Substitutions in a minibinder directed at a family 2 glycosyl transferase

The target was a family 2 glycosyl transferase from Micrococcaceae. Its site was a largely helical surface rich in aromatic and aliphatic side chains, and the binder was a miniprotein of 63 residues. Every structure and binding outcome described here was predicted by computation, and none was measured.

Target sequence: MPPLSVVIPCKDDGPFLERCLQALHSQTMAPLEIIVVDNNSTDNTAEIAQTYGARVLHEHVPGIAAAASAGYDAARGDVIARCDADSIPPSDWLERINLRFEQEPDLALLSGPGVFYGTGRIRSRLAGIAYIQAYFVLMAGAMGHWPPFGSNCAFRRQDWEQARTRVNRLDTGVHDDVDLGFALDPTRRTAYDPSLKVGISARALAGGADARLRFKRAFHTLGIHWRQLPPWERWKVTLQARRERRRRPSSKR

Starting binder sequence: MTRKELIDFFIKGQMKQFKKAFKGDKNIKKKRKKFIKFLIKLFKLDEKDYKKYDKELKKLLGE

In the starting model, the binder's first helix lay against target residues that included Leu138, Met139, Phe219, Leu222 and Trp226. Its second helix met mainly the target's Pro231, Trp232 and Trp235. Each mutant was made from the working design, meaning the best design up to that point, which at first was the starting binder.

1. Phenylalanine in place of Leu6 gave a large predicted loss of binding. The leucine, in the first helix, had rested against target Leu138, whereas the mutant could not be placed on the target with confidence. Both side chains are hydrophobic, so the bulk or rigidity of the ring may have been the obstacle.

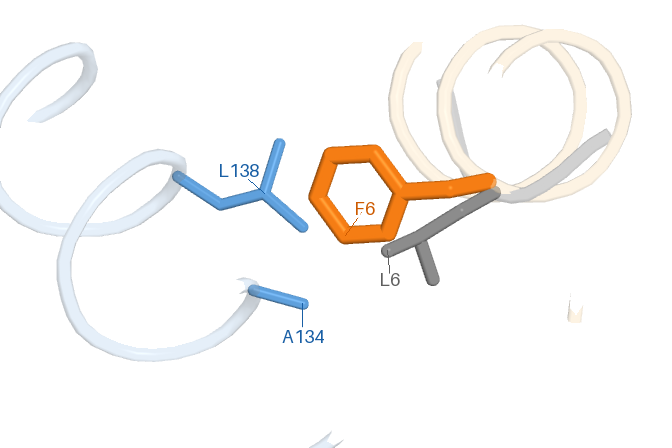
Phenylalanine (orange) in place of binder Leu6 (gray), laid onto the earlier design's pose, with target Ala134 and Leu138 in blue. In every panel, a dashed line is a polar contact in that particular model; only those that persist from model to model count as bonds in the text.

2. With valine in place of Phe38, the modelled interaction became much weaker. From the second helix, the phenylalanine had touched target Pro231, Trp232 and Trp235. No reliable complex emerged for the mutant, and a short, branched side chain probably could not span these three rings.

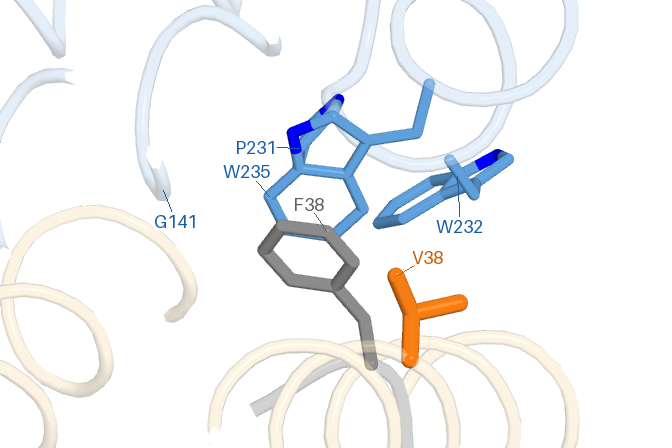
Valine in place of binder Phe38, with target Gly141, Pro231, Trp232 and Trp235.

3. The mutant with tyrosine in place of Phe9 was predicted to bind more weakly. The original ring, on the first helix, had lain against target Phe215 and Phe219, and the substitution left the binder's position uncertain. The added hydroxyl may have been costly beside two side chains that offer it no conventional hydrogen bond.

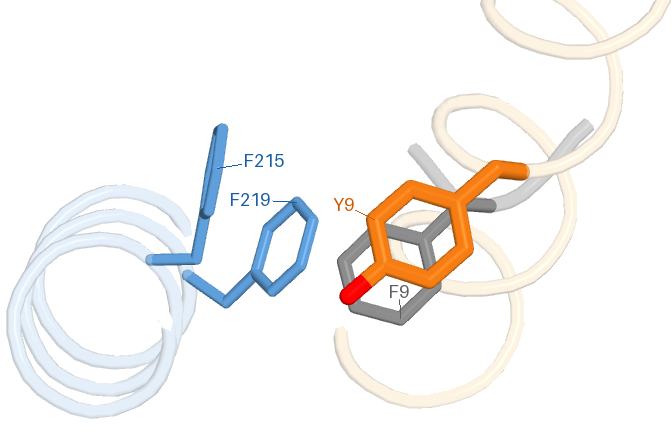
Tyrosine in place of binder Phe9, with target Phe215 and Phe219.

4. Lysine in place of Gln14 brought a large predicted loss. The glutamine had sat midway along the first helix against target Phe219, Leu222 and Trp226. The mutant had no well-defined binding mode, perhaps because a charged amine is harder to bury among nonpolar groups than a neutral amide.

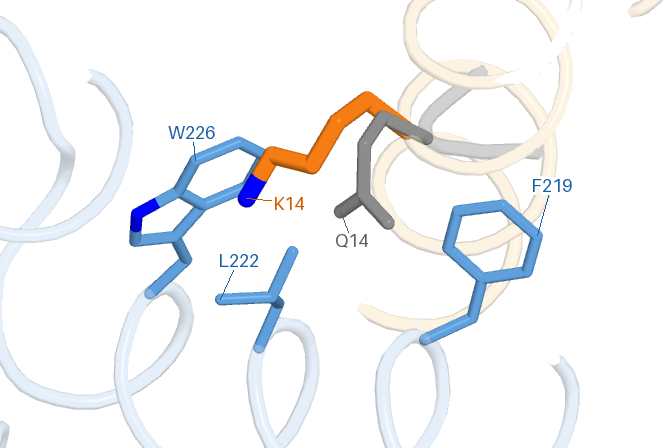
Lysine in place of binder Gln14, laid onto the earlier design's pose, with target Phe219, Leu222 and Trp226.

5. Tyrosine in place of Phe35 weakened the modelled interaction. This second-helix phenylalanine had nestled among target Trp226, Pro231 and Trp232, but no dependable contacts could be assigned to its replacement. The cluster may have lacked the room or the polar partner that a hydroxyl requires.

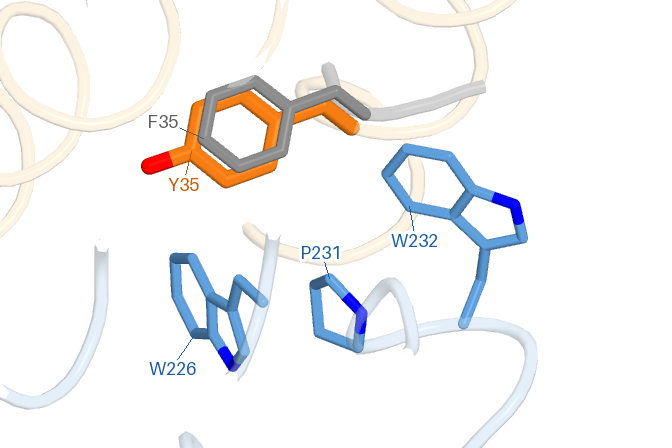
Tyrosine in place of binder Phe35, with target Trp226, Pro231 and Trp232.

6. A large predicted loss followed from valine in place of Lys34. The lysine had reached from the second helix to target Trp232, and the mutant found no convincing placement. Lysine can lay its long methylene chain along an indole ring, whereas valine is short and a poorer helix former; either difference could have mattered.

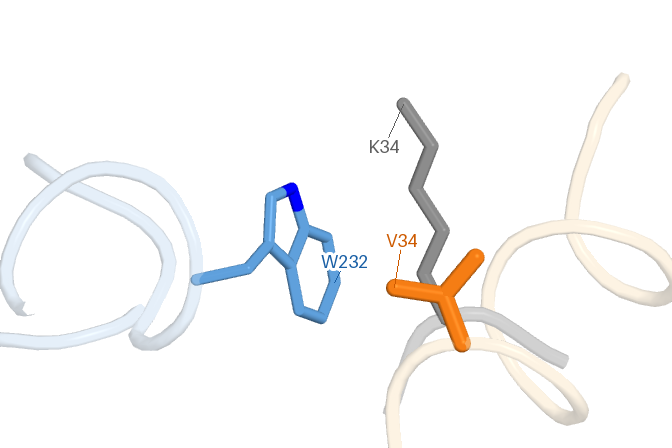
Valine in place of binder Lys34, with target Trp232.

7. With proline in place of Phe10, the binder was predicted to bind more weakly. The phenylalanine had bridged target Leu138, Met139 and Leu222, and without it the arrangement of the complex was unresolved. Besides removing a large nonpolar surface, proline lacks the backbone amide hydrogen and probably disturbed the first helix.

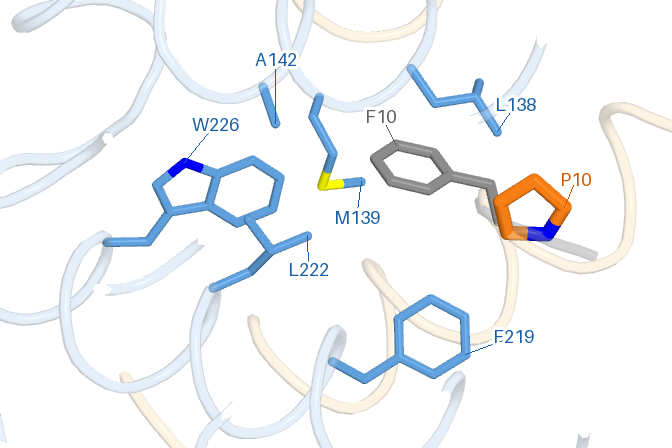
Proline in place of binder Phe10, laid onto the earlier design's pose, with target Leu138, Met139, Ala142, Phe219, Leu222 and Trp226.

8. Tryptophan in place of Gln17 produced a predicted loss. The glutamine, in the first helix, had touched target Phe219 and Gly223. The tryptophan met target Met139, Phe219, Leu222 and Trp226, while binder Phe22 gained a contact with target Trp232. These broader contacts did not explain the loss, although the rigid indole may have fitted only with strain.

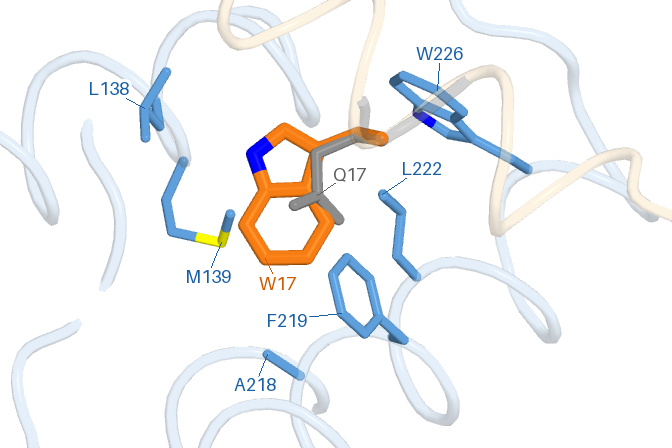
Tryptophan in place of binder Gln17, with the old binder laid onto the new pose beside target Leu138, Met139, Ala218, Phe219, Leu222 and Trp226.

9. The modelled interaction grew weaker with isoleucine in place of Lys34. Where the lysine had leaned on target Trp232, the mutant gave no trustworthy geometry. Isoleucine, like valine, branches close to the backbone, and the two results suggested that hydrophobicity could not make up for lysine's reach, flexibility or charge.

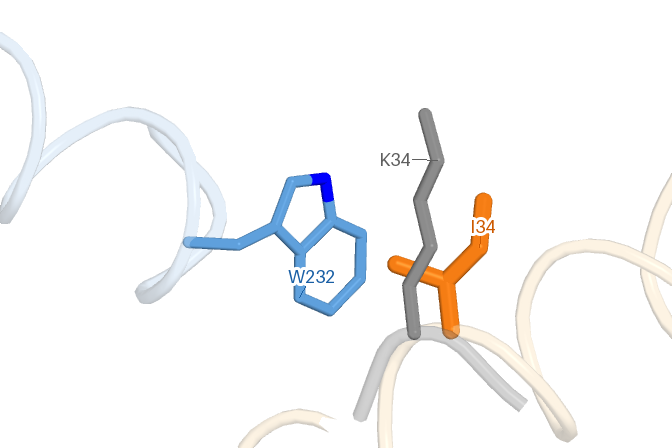
Isoleucine in place of binder Lys34, with target Trp232.

10. Serine in place of Leu42 led to a predicted loss. The leucine, late in the second helix, had contacted target Gly141 and Trp235, but serine only grazed the tryptophan. Binder Phe18 gained a contact with target Trp232, which apparently did not compensate, in this design, for the nonpolar surface removed.

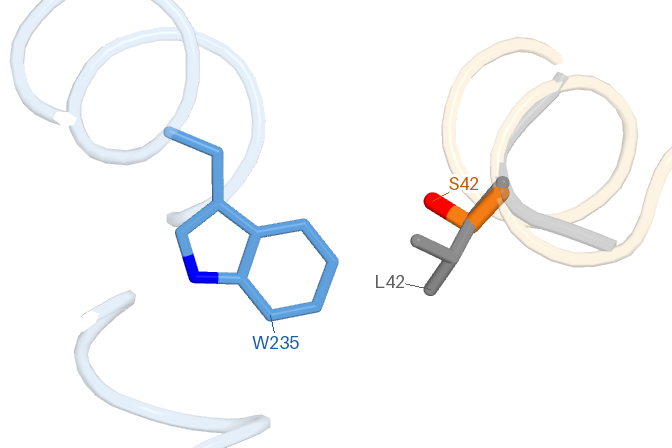
Serine in place of binder Leu42, with the old binder laid onto the new pose beside target Trp235.

11. The mutant carrying tyrosine in place of Phe18 was predicted to bind far more weakly. This first-helix phenylalanine had made only glancing contact with target Trp232, yet the mutant could not be positioned reliably. So small a contact did not account for the result; the hydroxyl may instead have upset packing between the binder's own helices.

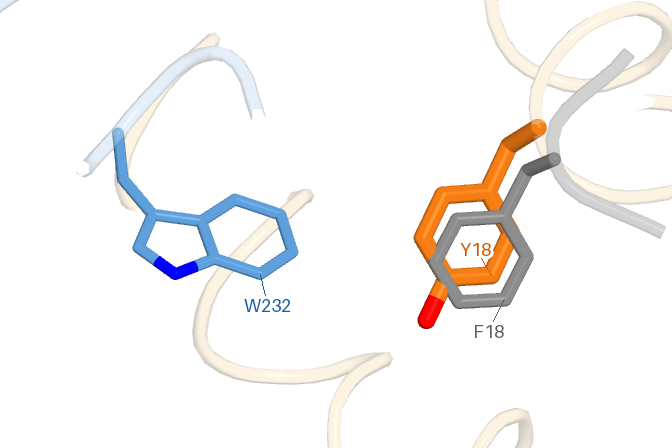
Tyrosine in place of binder Phe18, with target Trp232.

12. Methionine in place of Gln17 gave a large predicted gain, and this mutant became the working design. Whereas glutamine had met target Phe219 and Gly223, methionine lay among target Leu138, Met139, Phe219, Leu222 and Trp226. Elsewhere, binder Phe18 engaged target Trp232 and binder Phe22 engaged target Arg227, while binder Phe10 lost its contact with target Leu138. Tryptophan had reached much the same hydrophobic patch with a predicted loss, so methionine's advantage probably lay in a slim, flexible chain that could adapt to the surface.

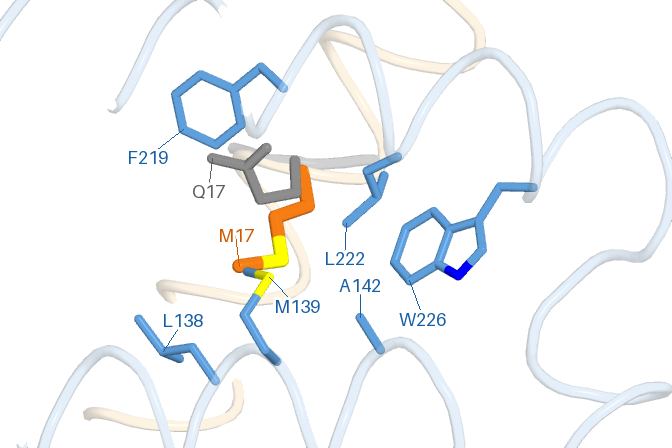
Methionine in place of binder Gln17, with the old binder laid onto the new pose beside target Leu138, Met139, Ala142, Phe219, Leu222 and Trp226.

13. Tyrosine in place of Lys20 strengthened the modelled interaction and was carried forward alongside Met17. Both the old and the new side chain, late in the first helix, rested on target Phe219. With the partner unchanged, the gain plausibly came from the broader contact that one aromatic ring can make with another.

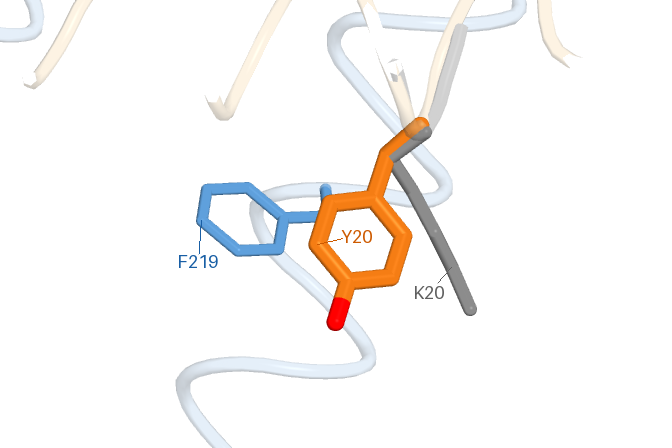
Tyrosine in place of binder Lys20, with target Phe219.

14. With glycine in place of Gln14, the binder was predicted to bind more tightly, and the substitution joined Met17 and Tyr20 in the working design. The glutamine's contacts had shifted since the start, and by this stage it donated a hydrogen bond to the backbone of target Leu138 and touched target Gly141. Glycine merely brushed target Trp226, so direct contacts did not explain the gain. Removing the side chain may have relieved crowding or the cost of burying a polar group, a reading consistent with the earlier predicted loss for lysine.

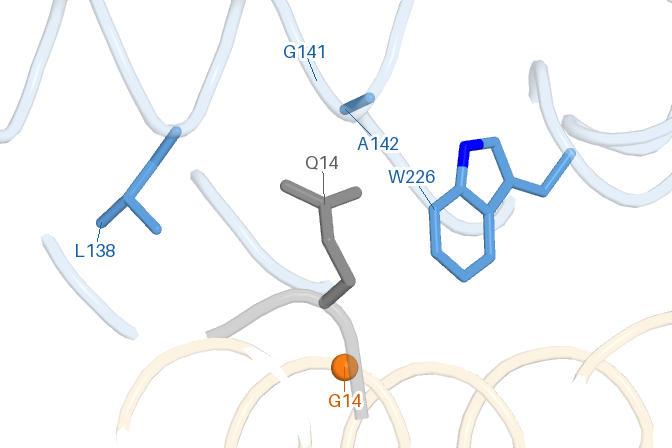
Glycine in place of binder Gln14, with target Leu138, Gly141, Ala142 and Trp226.

15. Serine in place of Thr2 left predicted binding essentially unchanged and was not retained. Neither residue, in the loop at the binder's amino terminus, made a persistent contact with the target. An exchange between two small hydroxyl-bearing side chains there presumably had little bearing on the interface.

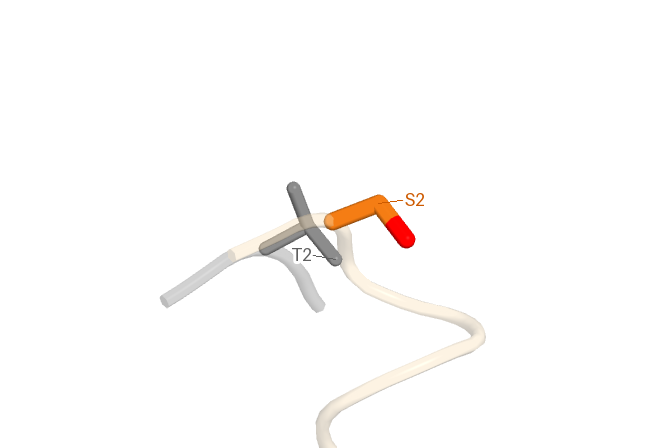
Serine in place of binder Thr2, with no target residue near enough to be drawn.

16. Valine in place of Phe22 made the modelled interaction much weaker. In the working design, this ring at the end of the first helix touched target Trp226, Arg227, Pro230 and Trp232. The mutant yielded no credible bound arrangement, probably because valine was too small to cover that stretch of the site.

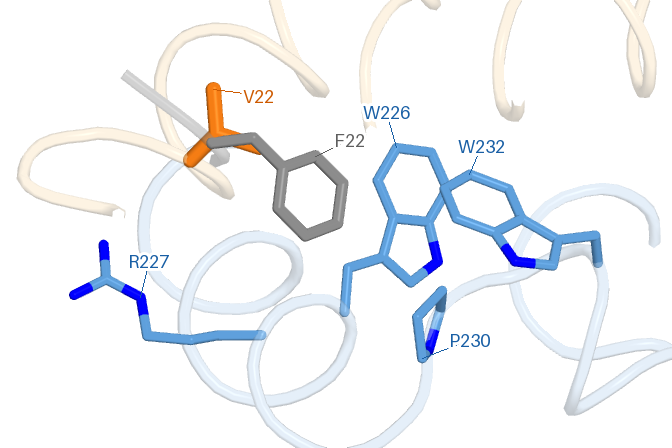
Valine in place of binder Phe22, with target Trp226, Arg227, Pro230 and Trp232.

17. Tyrosine in place of Phe22 made no appreciable difference to predicted binding, and phenylalanine was kept. The tyrosine preserved the contacts with target Trp226, Arg227 and Trp232, lost that with target Pro230, and added a hydrogen bond to the backbone of target Trp226. Taken with the valine mutant, this suggested that the aromatic ring was what mattered and that the hydroxyl brought no net benefit.

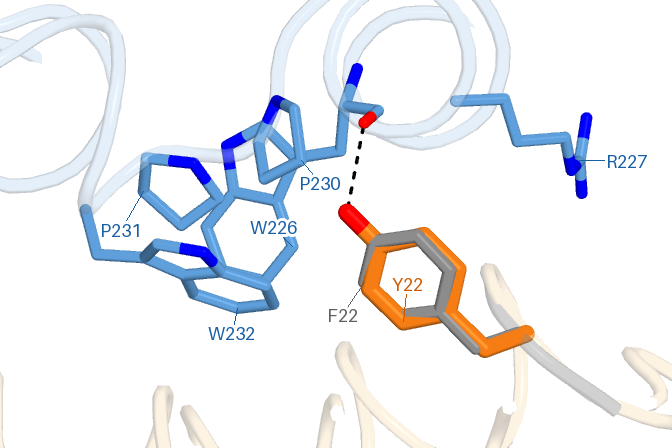
Tyrosine in place of binder Phe22, with target Trp226, Arg227, Pro230, Pro231 and Trp232.

18. The mutant with glycine in place of Leu42 was predicted to bind about as tightly as the working design, which stayed as it was. The leucine had lain against target Trp235, whereas glycine had no lasting partner on the target. Serine at this position had caused a predicted loss, but in the starting design. The intervening substitutions in the first helix may have reduced the dependence on this contact, although serine and glycine were never compared in the same background.

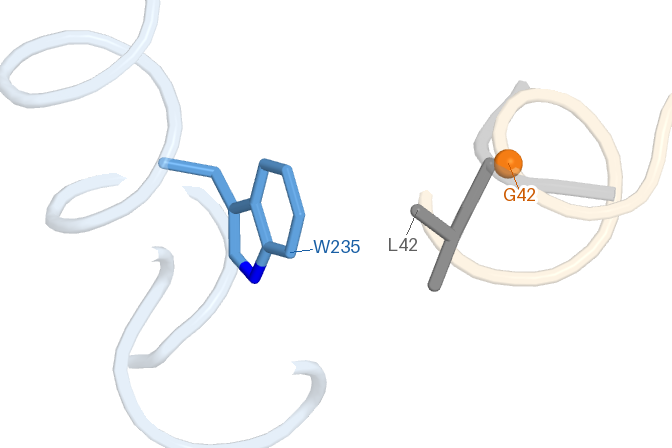
Glycine in place of binder Leu42, with target Trp235.

The best design overall was mutant 14, which combined glycine in place of Gln14, methionine in place of Gln17 and tyrosine in place of Lys20. It was predicted to bind far more tightly than the starting binder, and its interface was modelled with confidence.

Final binder sequence: MTRKELIDFFIKGGMKMFKYAFKGDKNIKKKRKKFIKFLIKLFKLDEKDYKKYDKELKKLLGE

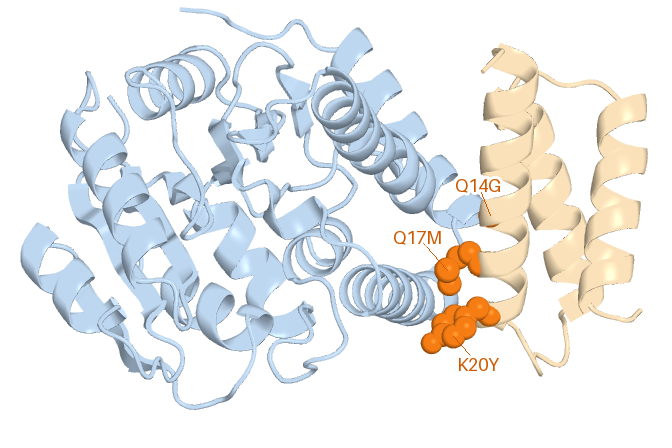
The whole final complex, with the target in pale blue, the binder in pale orange and the side chains that differ from the start as orange spheres.

Taken together, the predictions favored a binder that presented well-fitted nonpolar side chains from two helices. On the first helix, they favored a flexible methionine at position 17 against target Phe219, Leu222 and Trp226, and a tyrosine at position 20, which in the final model met target Phe219 and His220. With those in place, glycine was preferred to glutamine at position 14. Position 22 called for an aromatic ring, either phenylalanine or tyrosine, against target Trp226, Arg227 and Trp232, and the neighboring binder Ala21 hydrogen-bonded through its backbone to target Arg227. Binder Phe10 lay against target Leu138 once more in the final model, and binder Phe18 against target Trp232.

On the second helix, the predictions favored keeping Phe35 and Phe38 against the target's Pro231 and nearby tryptophans, and the long side chain of binder Lys34 against target Trp232. Binder Leu42 appeared dispensable in the final design, although serine there was unfavorable at the start. In the backgrounds tested, the predictions argued against valine at binder positions 22, 34 and 38, isoleucine at 34, added hydroxyls at 9, 18 and 35, bulky rings at 6 and 17, lysine at 14 and proline at 10.